An isoleucine on a helix of ribosome-binding factor A, from Bartonella bacilliformis, sits where the heavy and light chains of this antibody Fv meet, with an aspartate right beside it. All structures and binding effects described here are computed, and none has been checked by experiment.

Target sequence: MKHADLSQRQLRVGEQVRHALAHMLQRGILLDDALKDVVFSVSEVRMSPDLKIATCFVSFLNTVDDISRATLIKVLNKHSRFIRGEISSSLRQMKYMPELRFRLDNSFDNFSKIDALLRLPEVARDLHHHKPED

Starting Fv: VH: EVQLVQSGAEVKKPGSSVKVSCKASGGSFRKSAISWVRQAPGQGLEWMGAIFLKYKLENYAQKFQGRVTITADESTSTAYMELSSLRSEDTAVYYCARSVGKISGLAYWGQGTLVTVSS VL: NFMLTQPHSVSESPGKTVTISCTRSSGSIGKVYVQWYQQRPGSAPTTVIYENSKRPSGVPDRFSGSIDSSSNSASLTISGLKTEDEADYYCQSVDLAEVAMIFGGGTKLTVL

Numbering is sequential along each chain, and residues marked heavy-chain or light-chain belong to the antibody. At the start, target Ile67 lies against heavy-chain Phe52 and light-chain Val94 and Met101, while target Asp66 hydrogen-bonds to both chains. Nearby, heavy-chain Tyr55 covers target Ala34, Val38 and Leu72. This design serves as the first lead.

## Variant 1: heavy-chain 28

Asparagine in place of heavy-chain Ser28 leaves predicted binding about the same. Serine at this CDR-H1 position has no stable contact, and asparagine only brushes Pro132 and Glu133 in the target's tail. The pose shifts, trading some contacts for others, and the starting design remains the current lead.

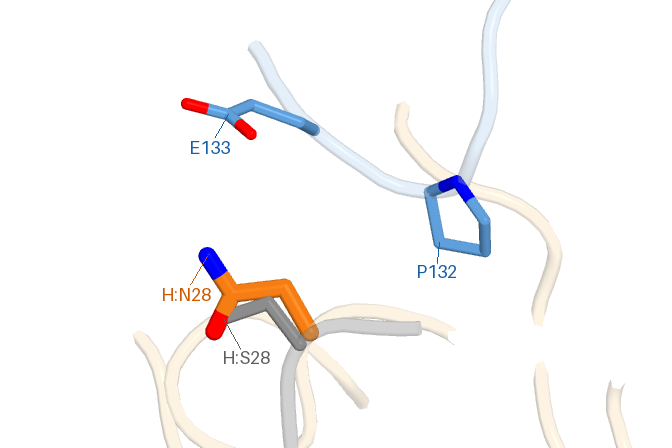
Asparagine (orange) in place of heavy-chain Ser28 (gray), with target Pro132 and Glu133 (blue). The close-ups each come from a single predicted structure, whose polar contacts are dashed; the discussion ignores those that don't recur across predictions.

## Variant 2: heavy-chain 28, 56, 100 and 104

The heavy chain takes asparagine in place of Ser28, arginine in place of Lys56, alanine in place of Val100 and asparagine in place of Ser104. The predicted gain is large, and all four swaps enter the current lead.

In CDR-H2, Arg56 forms a salt bridge and a backbone hydrogen bond with target Asp33, where lysine has no lasting partner. In CDR-H3, Asn104 keeps serine's hydrogen bond to the target's Asp66 backbone, and its larger side chain also rests against Asp65. The other two positions make no steady contact. Arg56 and Asn104 are thus plausible contributors, though neither is isolated.

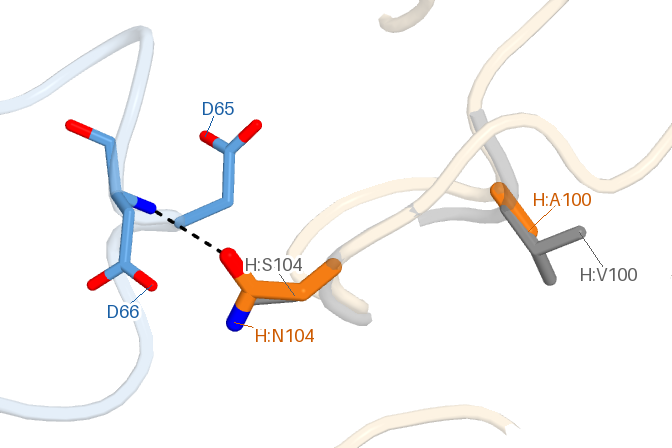
Asparagine in place of heavy-chain Ser104 and alanine in place of Val100, with target Asp65 and Asp66.

## Variant 3: heavy-chain 52 and 103

With tyrosine in place of heavy-chain Phe52 and asparagine in place of heavy-chain Ile103, the design ranks far worse. No reliable pose emerges. In the current lead, Phe52 of CDR-H2 lies against target Ile67, Ser68 and Thr71, while Ile103 of CDR-H3 only grazes Asp65. An added hydroxyl may fit poorly against the helix, but either swap could be responsible.

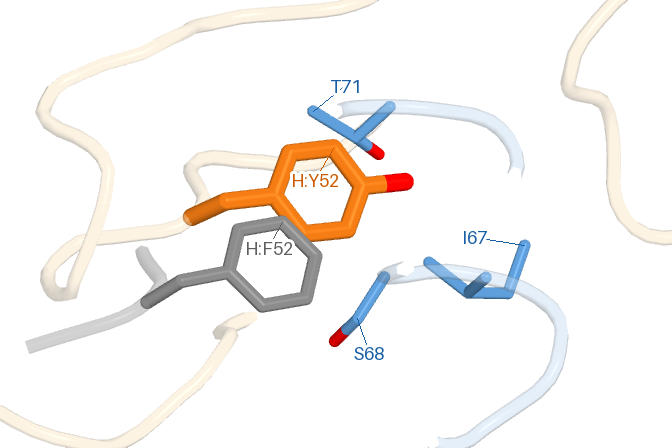
Tyrosine in place of heavy-chain Phe52, with target Ile67, Ser68 and Thr71.

## Variant 4: light-chain 33, 94, 99 and 101

The light chain receives tryptophan in place of Tyr33, methionine in place of Val94, lysine in place of Val99 and isoleucine in place of Met101. Predicted binding is greatly reduced, and the complex cannot be modelled with confidence. The original residues at 94, 99 and 101, all in CDR-L3, cover target Asp66, Ile67, Ala70 and Thr71. Extra bulk or charge may disrupt that close fit.

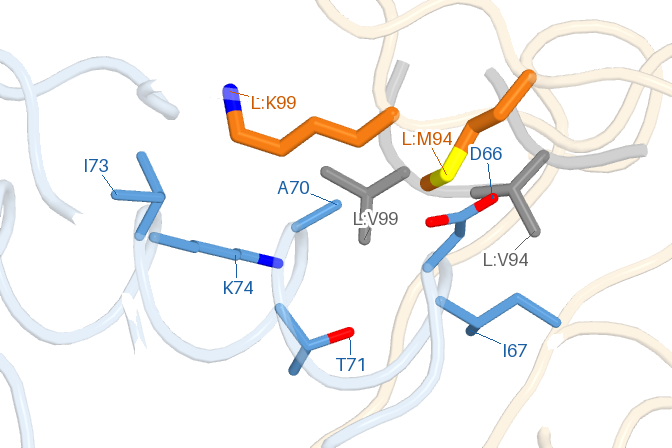
Lysine in place of light-chain Val99 and methionine in place of Val94, with target Asp66, Ile67, Ala70 and Thr71.

## Variant 5: heavy-chain 56, light-chain 31, 32 and 96

Glycine in place of heavy-chain Arg56 comes with serine in place of both light-chain Lys31 and Val32, and valine in place of light-chain Leu96. This is expected to be a weaker binder. Glycine gives up the bonds to target Asp33, and light-chain Ser32 scarcely reaches Asp66. Light-chain Val96 still meets target Leu104 and adds Ala70. New hydrogen bonds from the CDR-L1 backbone to target Asp109 and Ser112 apparently do not compensate.

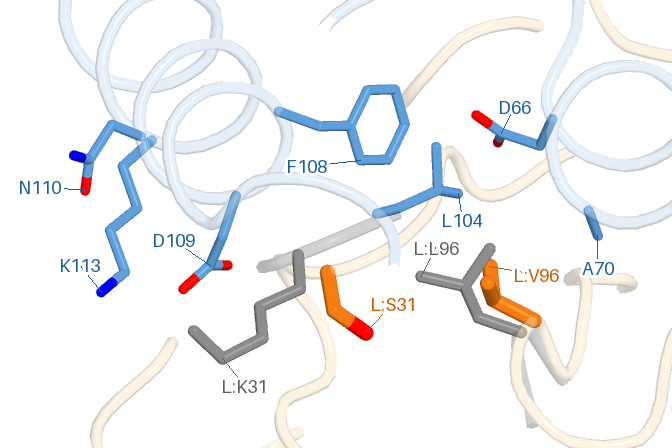
Valine in place of light-chain Leu96 and serine in place of Lys31, with target Ala70, Leu104 and Asp109.

## Variant 6: light-chain 32

Alanine in place of light-chain Val32 ranks about level with the current lead and is not kept. This CDR-L1 position loses most of its contact with target Asp66, suggesting that valine's packing is dispensable. As the pose moves, heavy-chain Arg56 loses its salt bridge and heavy-chain Lys31 gains one with target Asp134.

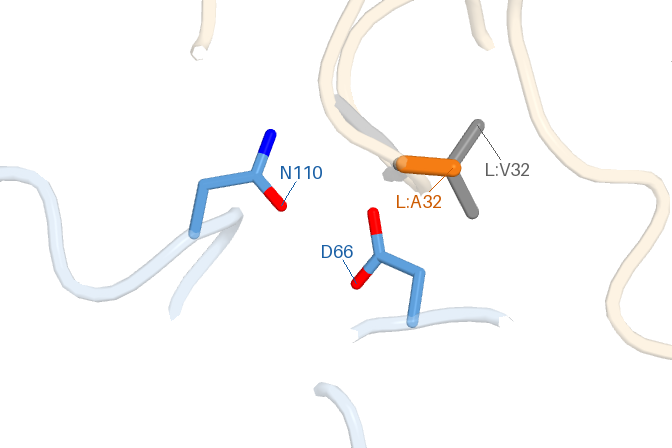
Alanine in place of light-chain Val32, with target Asp66 and Asn110.

## Variant 7: light-chain 31

With serine in place of light-chain Lys31, predicted binding is essentially unchanged, so lysine stays. Lysine skims target Asn106, whereas serine hydrogen-bonds to it through the backbone, which needs no particular side chain. The bonds from heavy-chain Arg56 to target Asp33 again give way to contacts with target Asp134.

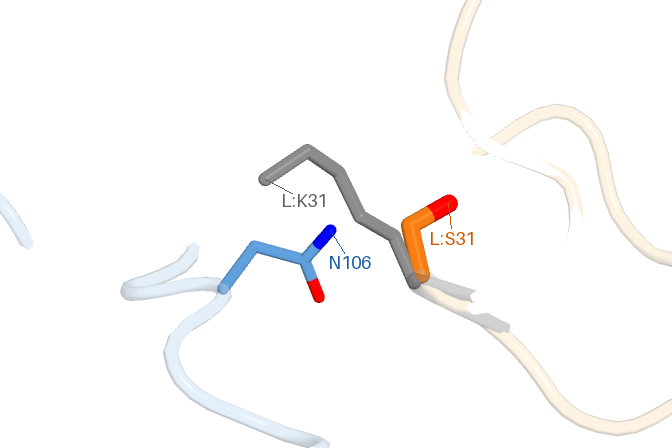
Serine in place of light-chain Lys31, with target Asn106.

## Variant 8: heavy-chain 57, 102 and 104, light-chain 31

The heavy chain has alanine in place of Leu57, arginine in place of Lys102 and serine in place of Asn104, alongside arginine in place of light-chain Lys31. The result is a large predicted loss. Alanine surrenders nearly all of leucine's contact with target Ala34, Thr71 and Val75, and serine loses the hydrogen bond to Asp66. Heavy-chain Arg102 reaches target Val64, His130 and Lys131, but these loop contacts seem a poor exchange for those on the helices.

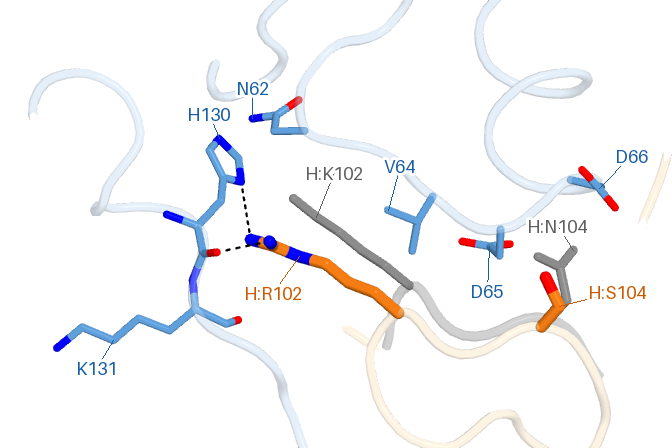
Arginine in place of heavy-chain Lys102 and serine in place of Asn104, with target Val64, Asp65, Asp66 and His130.

## Variant 9: light-chain 32

Asparagine in place of light-chain Val32 reduces predicted binding. Both residues lie against target Asp66, so the local contact does not explain the result. The shifted pose may matter more: light-chain Leu96 leaves target Leu104, and heavy-chain Arg56 approaches the like charge of target Lys36.

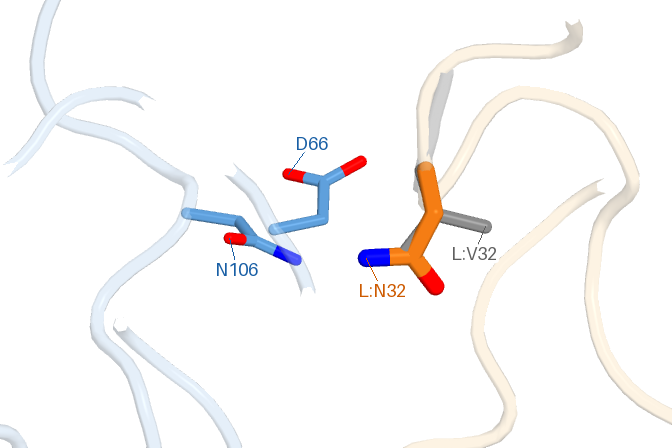
Asparagine in place of light-chain Val32, with target Asp66 and Asn106.

## Variant 10: heavy-chain 52, 57 and 102, light-chain 96

Here the heavy chain carries glutamine in place of Phe52, methionine in place of Leu57 and histidine in place of Lys102, with phenylalanine in place of light-chain Leu96. The combination ranks worse. Glutamine replaces aromatic packing with hydrogen bonds to target Thr71 and the Ile67 backbone, while light-chain Phe96 spreads across target Asp66, Arg69, Ala70 and Leu104. Polar groups must shed water to bond, so glutamine may not repay the lost ring, although its effect is not isolated.

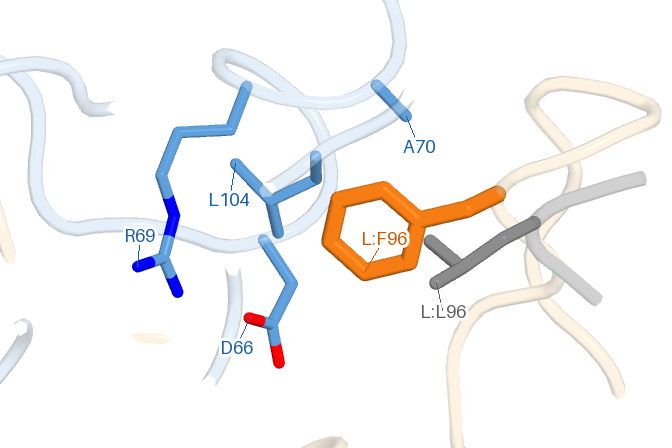
Phenylalanine in place of light-chain Leu96, with target Asp66, Arg69, Ala70 and Leu104.

## Variant 11: light-chain 96

Valine in place of light-chain Leu96, now alone, gives a predicted loss. The shorter CDR-L3 side chain keeps target Leu104 and adds Ala70, but CDR-H2 loses contacts with target Asp33 and Thr71. Leucine's length may help seat the whole Fv, and this swap could account for part of the loss in variant 5.

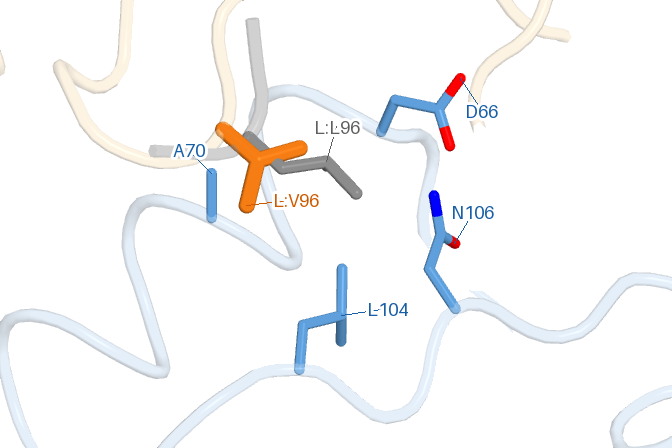
Valine in place of light-chain Leu96, with target Ala70 and Leu104.

## Variant 12: heavy-chain 102

Glutamine in place of heavy-chain Lys102 slightly improves predicted binding and joins the current lead. Lysine at this CDR-H3 position only brushes target Asn62, Thr63 and Asp65. Glutamine hydrogen-bonds to the Asn62 backbone and rests on Val64, so a neutral amide may suit this target loop a little better than a long, charged side chain.

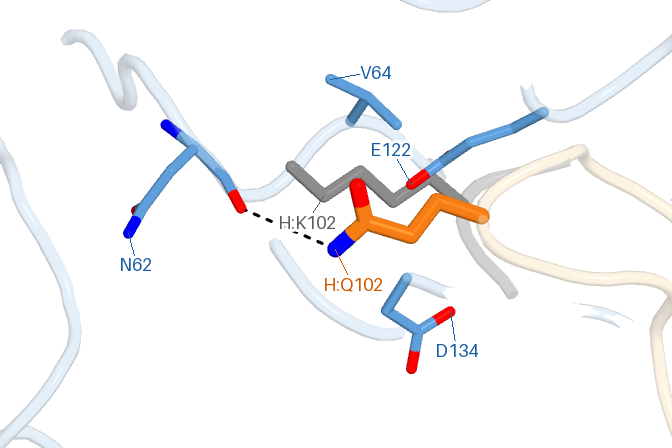
Glutamine in place of heavy-chain Lys102, with target Asn62 and Val64.

## Variant 13: heavy-chain 55

With leucine in place of heavy-chain Tyr55, the Fv is expected to be a much weaker binder. The CDR-H2 tyrosine covers target Ala34, Val38 and Leu72 and hydrogen-bonds to Thr63. Leucine retains Ala34 and Leu72 and adds Thr71, but misses Val38 and cannot make that bond. The patch appears to favor the ring's reach, its polar tip or both.

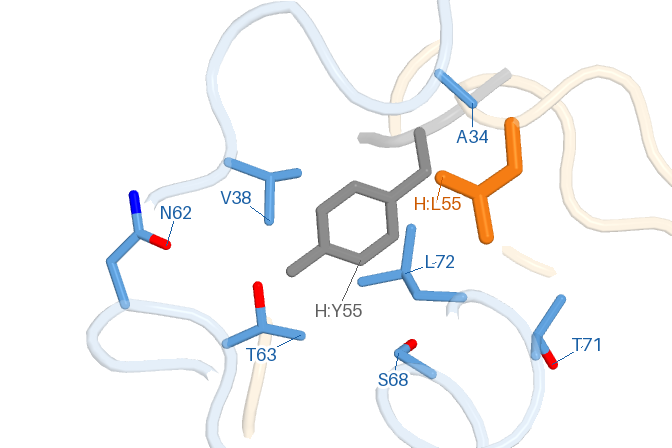
Leucine in place of heavy-chain Tyr55, with target Ala34, Val38, Thr63 and Leu72.

## Variant 14: heavy-chain 56 and 57

Lysine in place of heavy-chain Arg56 and alanine in place of heavy-chain Leu57 make little difference to predicted binding, and neither is kept. The bonds to target Asp33 vanish, along with most of leucine's packing against Ala34 and Thr71. Either these CDR-H2 contacts matter little, or new ones, such as heavy-chain Val2 against target His130, offset them.

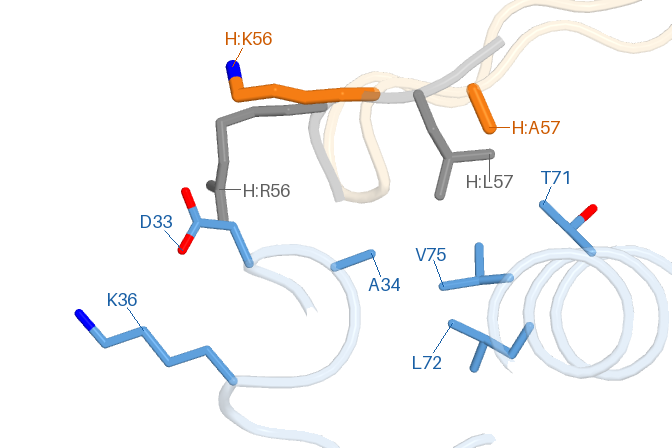
Alanine in place of heavy-chain Leu57 and lysine in place of Arg56, with target Asp33, Ala34 and Thr71.

## Variant 15: heavy-chain 28

Tryptophan in place of heavy-chain Asn28 ranks worse. Asparagine has no stable partner, whereas the large ring lies along target Lys131, Pro132 and Glu133. Meanwhile heavy-chain Tyr55 loses its bond to target Thr63, and heavy-chain Leu57 and Asn59 lose their packing against Thr71. Engaging the tail may pull CDR-H2 out of position.

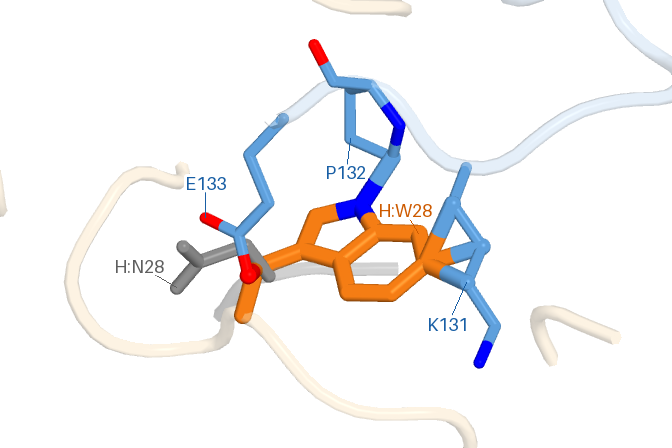
Tryptophan in place of heavy-chain Asn28, with target Lys131, Pro132 and Glu133.

## Variant 16: heavy-chain 103, light-chain 31

Pairing valine in place of heavy-chain Ile103 with glutamate in place of light-chain Lys31 brings no clear predicted change, and the current lead stands. Valine, like isoleucine, hardly meets the target. Glutamate bonds to target Asn106 and Lys113 through its own backbone, which may be why reversing the charge is tolerated.

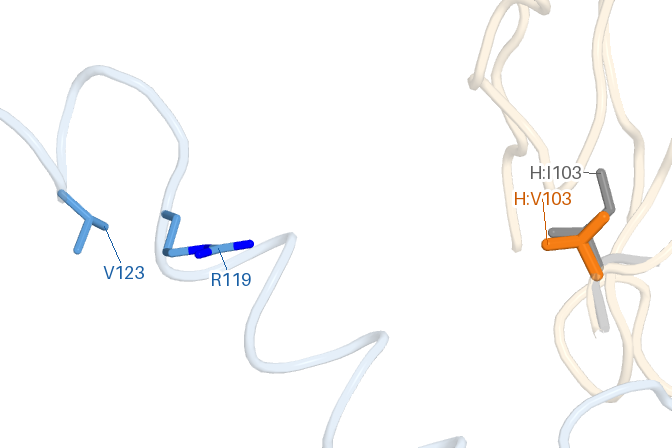
Valine in place of heavy-chain Ile103, with target Arg119 and Val123.

## Variant 17: light-chain 32 and 33

Alanine in place of light-chain Val32, with serine in place of light-chain Tyr33, ranks about the same and is not carried forward. The backbone hydrogen bond from light-chain position 33 to target Asp66 survives, and serine adds another through its hydroxyl. Here CDR-L1 seems to depend more on its backbone than on bulky side chains.

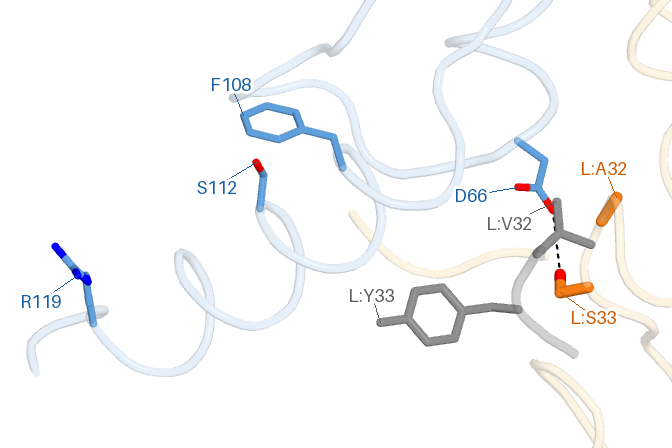
Serine in place of light-chain Tyr33 and alanine in place of Val32, with target Asp66 and Phe108.

## Variant 18: heavy-chain 102, light-chain 99

Glycine in place of heavy-chain Gln102 and alanine in place of light-chain Val99 yield a predicted gain, and both enter the current lead. Glycine drops the bond to target Asn62 and only grazes Val64. Alanine, in CDR-L3, keeps target Ala70 and Lys74 but loses Thr71. These contacts do not explain the gain; smaller side chains may let the Fv settle better, but neither swap can be credited alone.

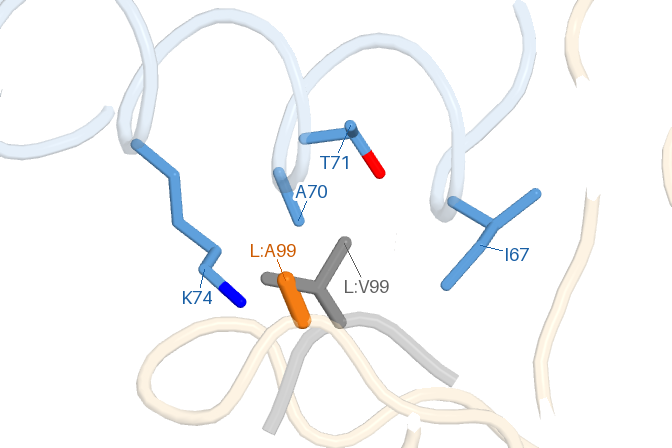
Alanine in place of light-chain Val99, with target Ala70, Thr71 and Lys74.

## Variant 19: heavy-chain 103 and 104, light-chain 31 and 52

The heavy chain takes leucine in place of Ile103 and serine in place of Asn104, and the light chain takes serine in place of Lys31 and aspartate in place of Asn52. Predicted binding is reduced. Leucine reaches target Arg119 and Leu127, and the CDR-L2 aspartate forms a salt bridge with target Lys113. However, heavy-chain Ser104 loses the hydrogen bond to target Asp66 and most of the packing there and at Asp65. As in variant 8, this hints that asparagine matters, without isolating it.

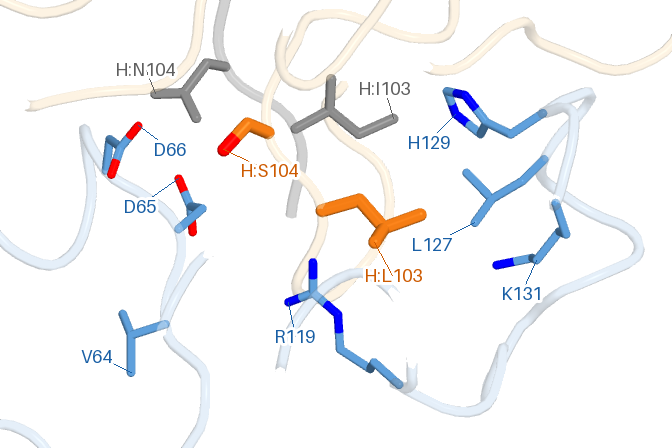
Leucine in place of heavy-chain Ile103 and serine in place of Asn104, with target Asp65, Asp66, Arg119 and Leu127.

## The resulting design

Variant 18 is the best overall, ranking far better than the start, with a confidently predicted interface. It carries heavy-chain Asn28, Arg56, Ala100, Gly102 and Asn104, and light-chain Ala99.

Final Fv: VH: EVQLVQSGAEVKKPGSSVKVSCKASGGNFRKSAISWVRQAPGQGLEWMGAIFLKYRLENYAQKFQGRVTITADESTSTAYMELSSLRSEDTAVYYCARSAGGINGLAYWGQGTLVTVSS VL: NFMLTQPHSVSESPGKTVTISCTRSSGSIGKVYVQWYQQRPGSAPTTVIYENSKRPSGVPDRFSGSIDSSSNSASLTISGLKTEDEADYYCQSVDLAEAAMIFGGGTKLTVL

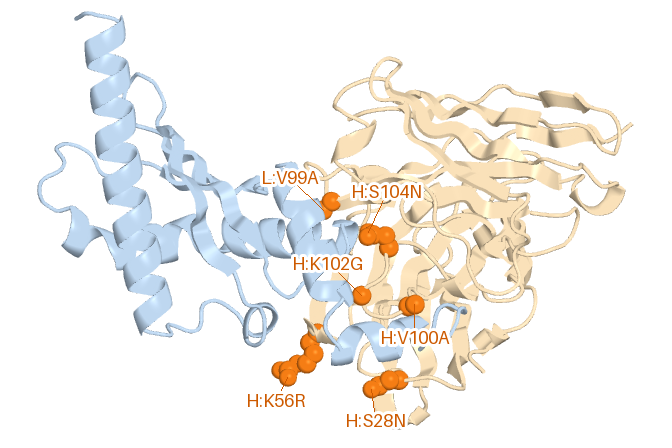
The final complex, with the target pale blue, the Fv pale orange and side chains that differ from the start as orange spheres.

## What this target wants

The predictions favor a close, largely nonpolar fit around target Ile67, supplied by heavy-chain Trp47 and Phe52 and light-chain Val94 and Met101. Every variant that alters this group ranks worse, though each contains several swaps. Single swaps give firmer evidence on the flanks: tyrosine is preferred to leucine at heavy-chain 55, against target Ala34, Val38, Thr63 and Leu72, and leucine to valine at light-chain 96, against target Leu104.

At target Asp65 and Asp66, the models favor hydrogen-bonding partners, namely the backbone of light-chain 33 and probably asparagine at heavy-chain 104. Small residues at heavy-chain 102 and light-chain 99 do well together. Heavy-chain Arg56 complements target Asp33, but several variants lose that salt bridge at no net predicted cost. Light-chain 31 tolerates different charges, while light-chain 32 accepts valine or alanine and fares worse with asparagine.

The predictions argue against crowding CDR-L3, removing the aromatic rings of CDR-H2, or reaching for the target's tail at the expense of the fit along its Ile67 helix.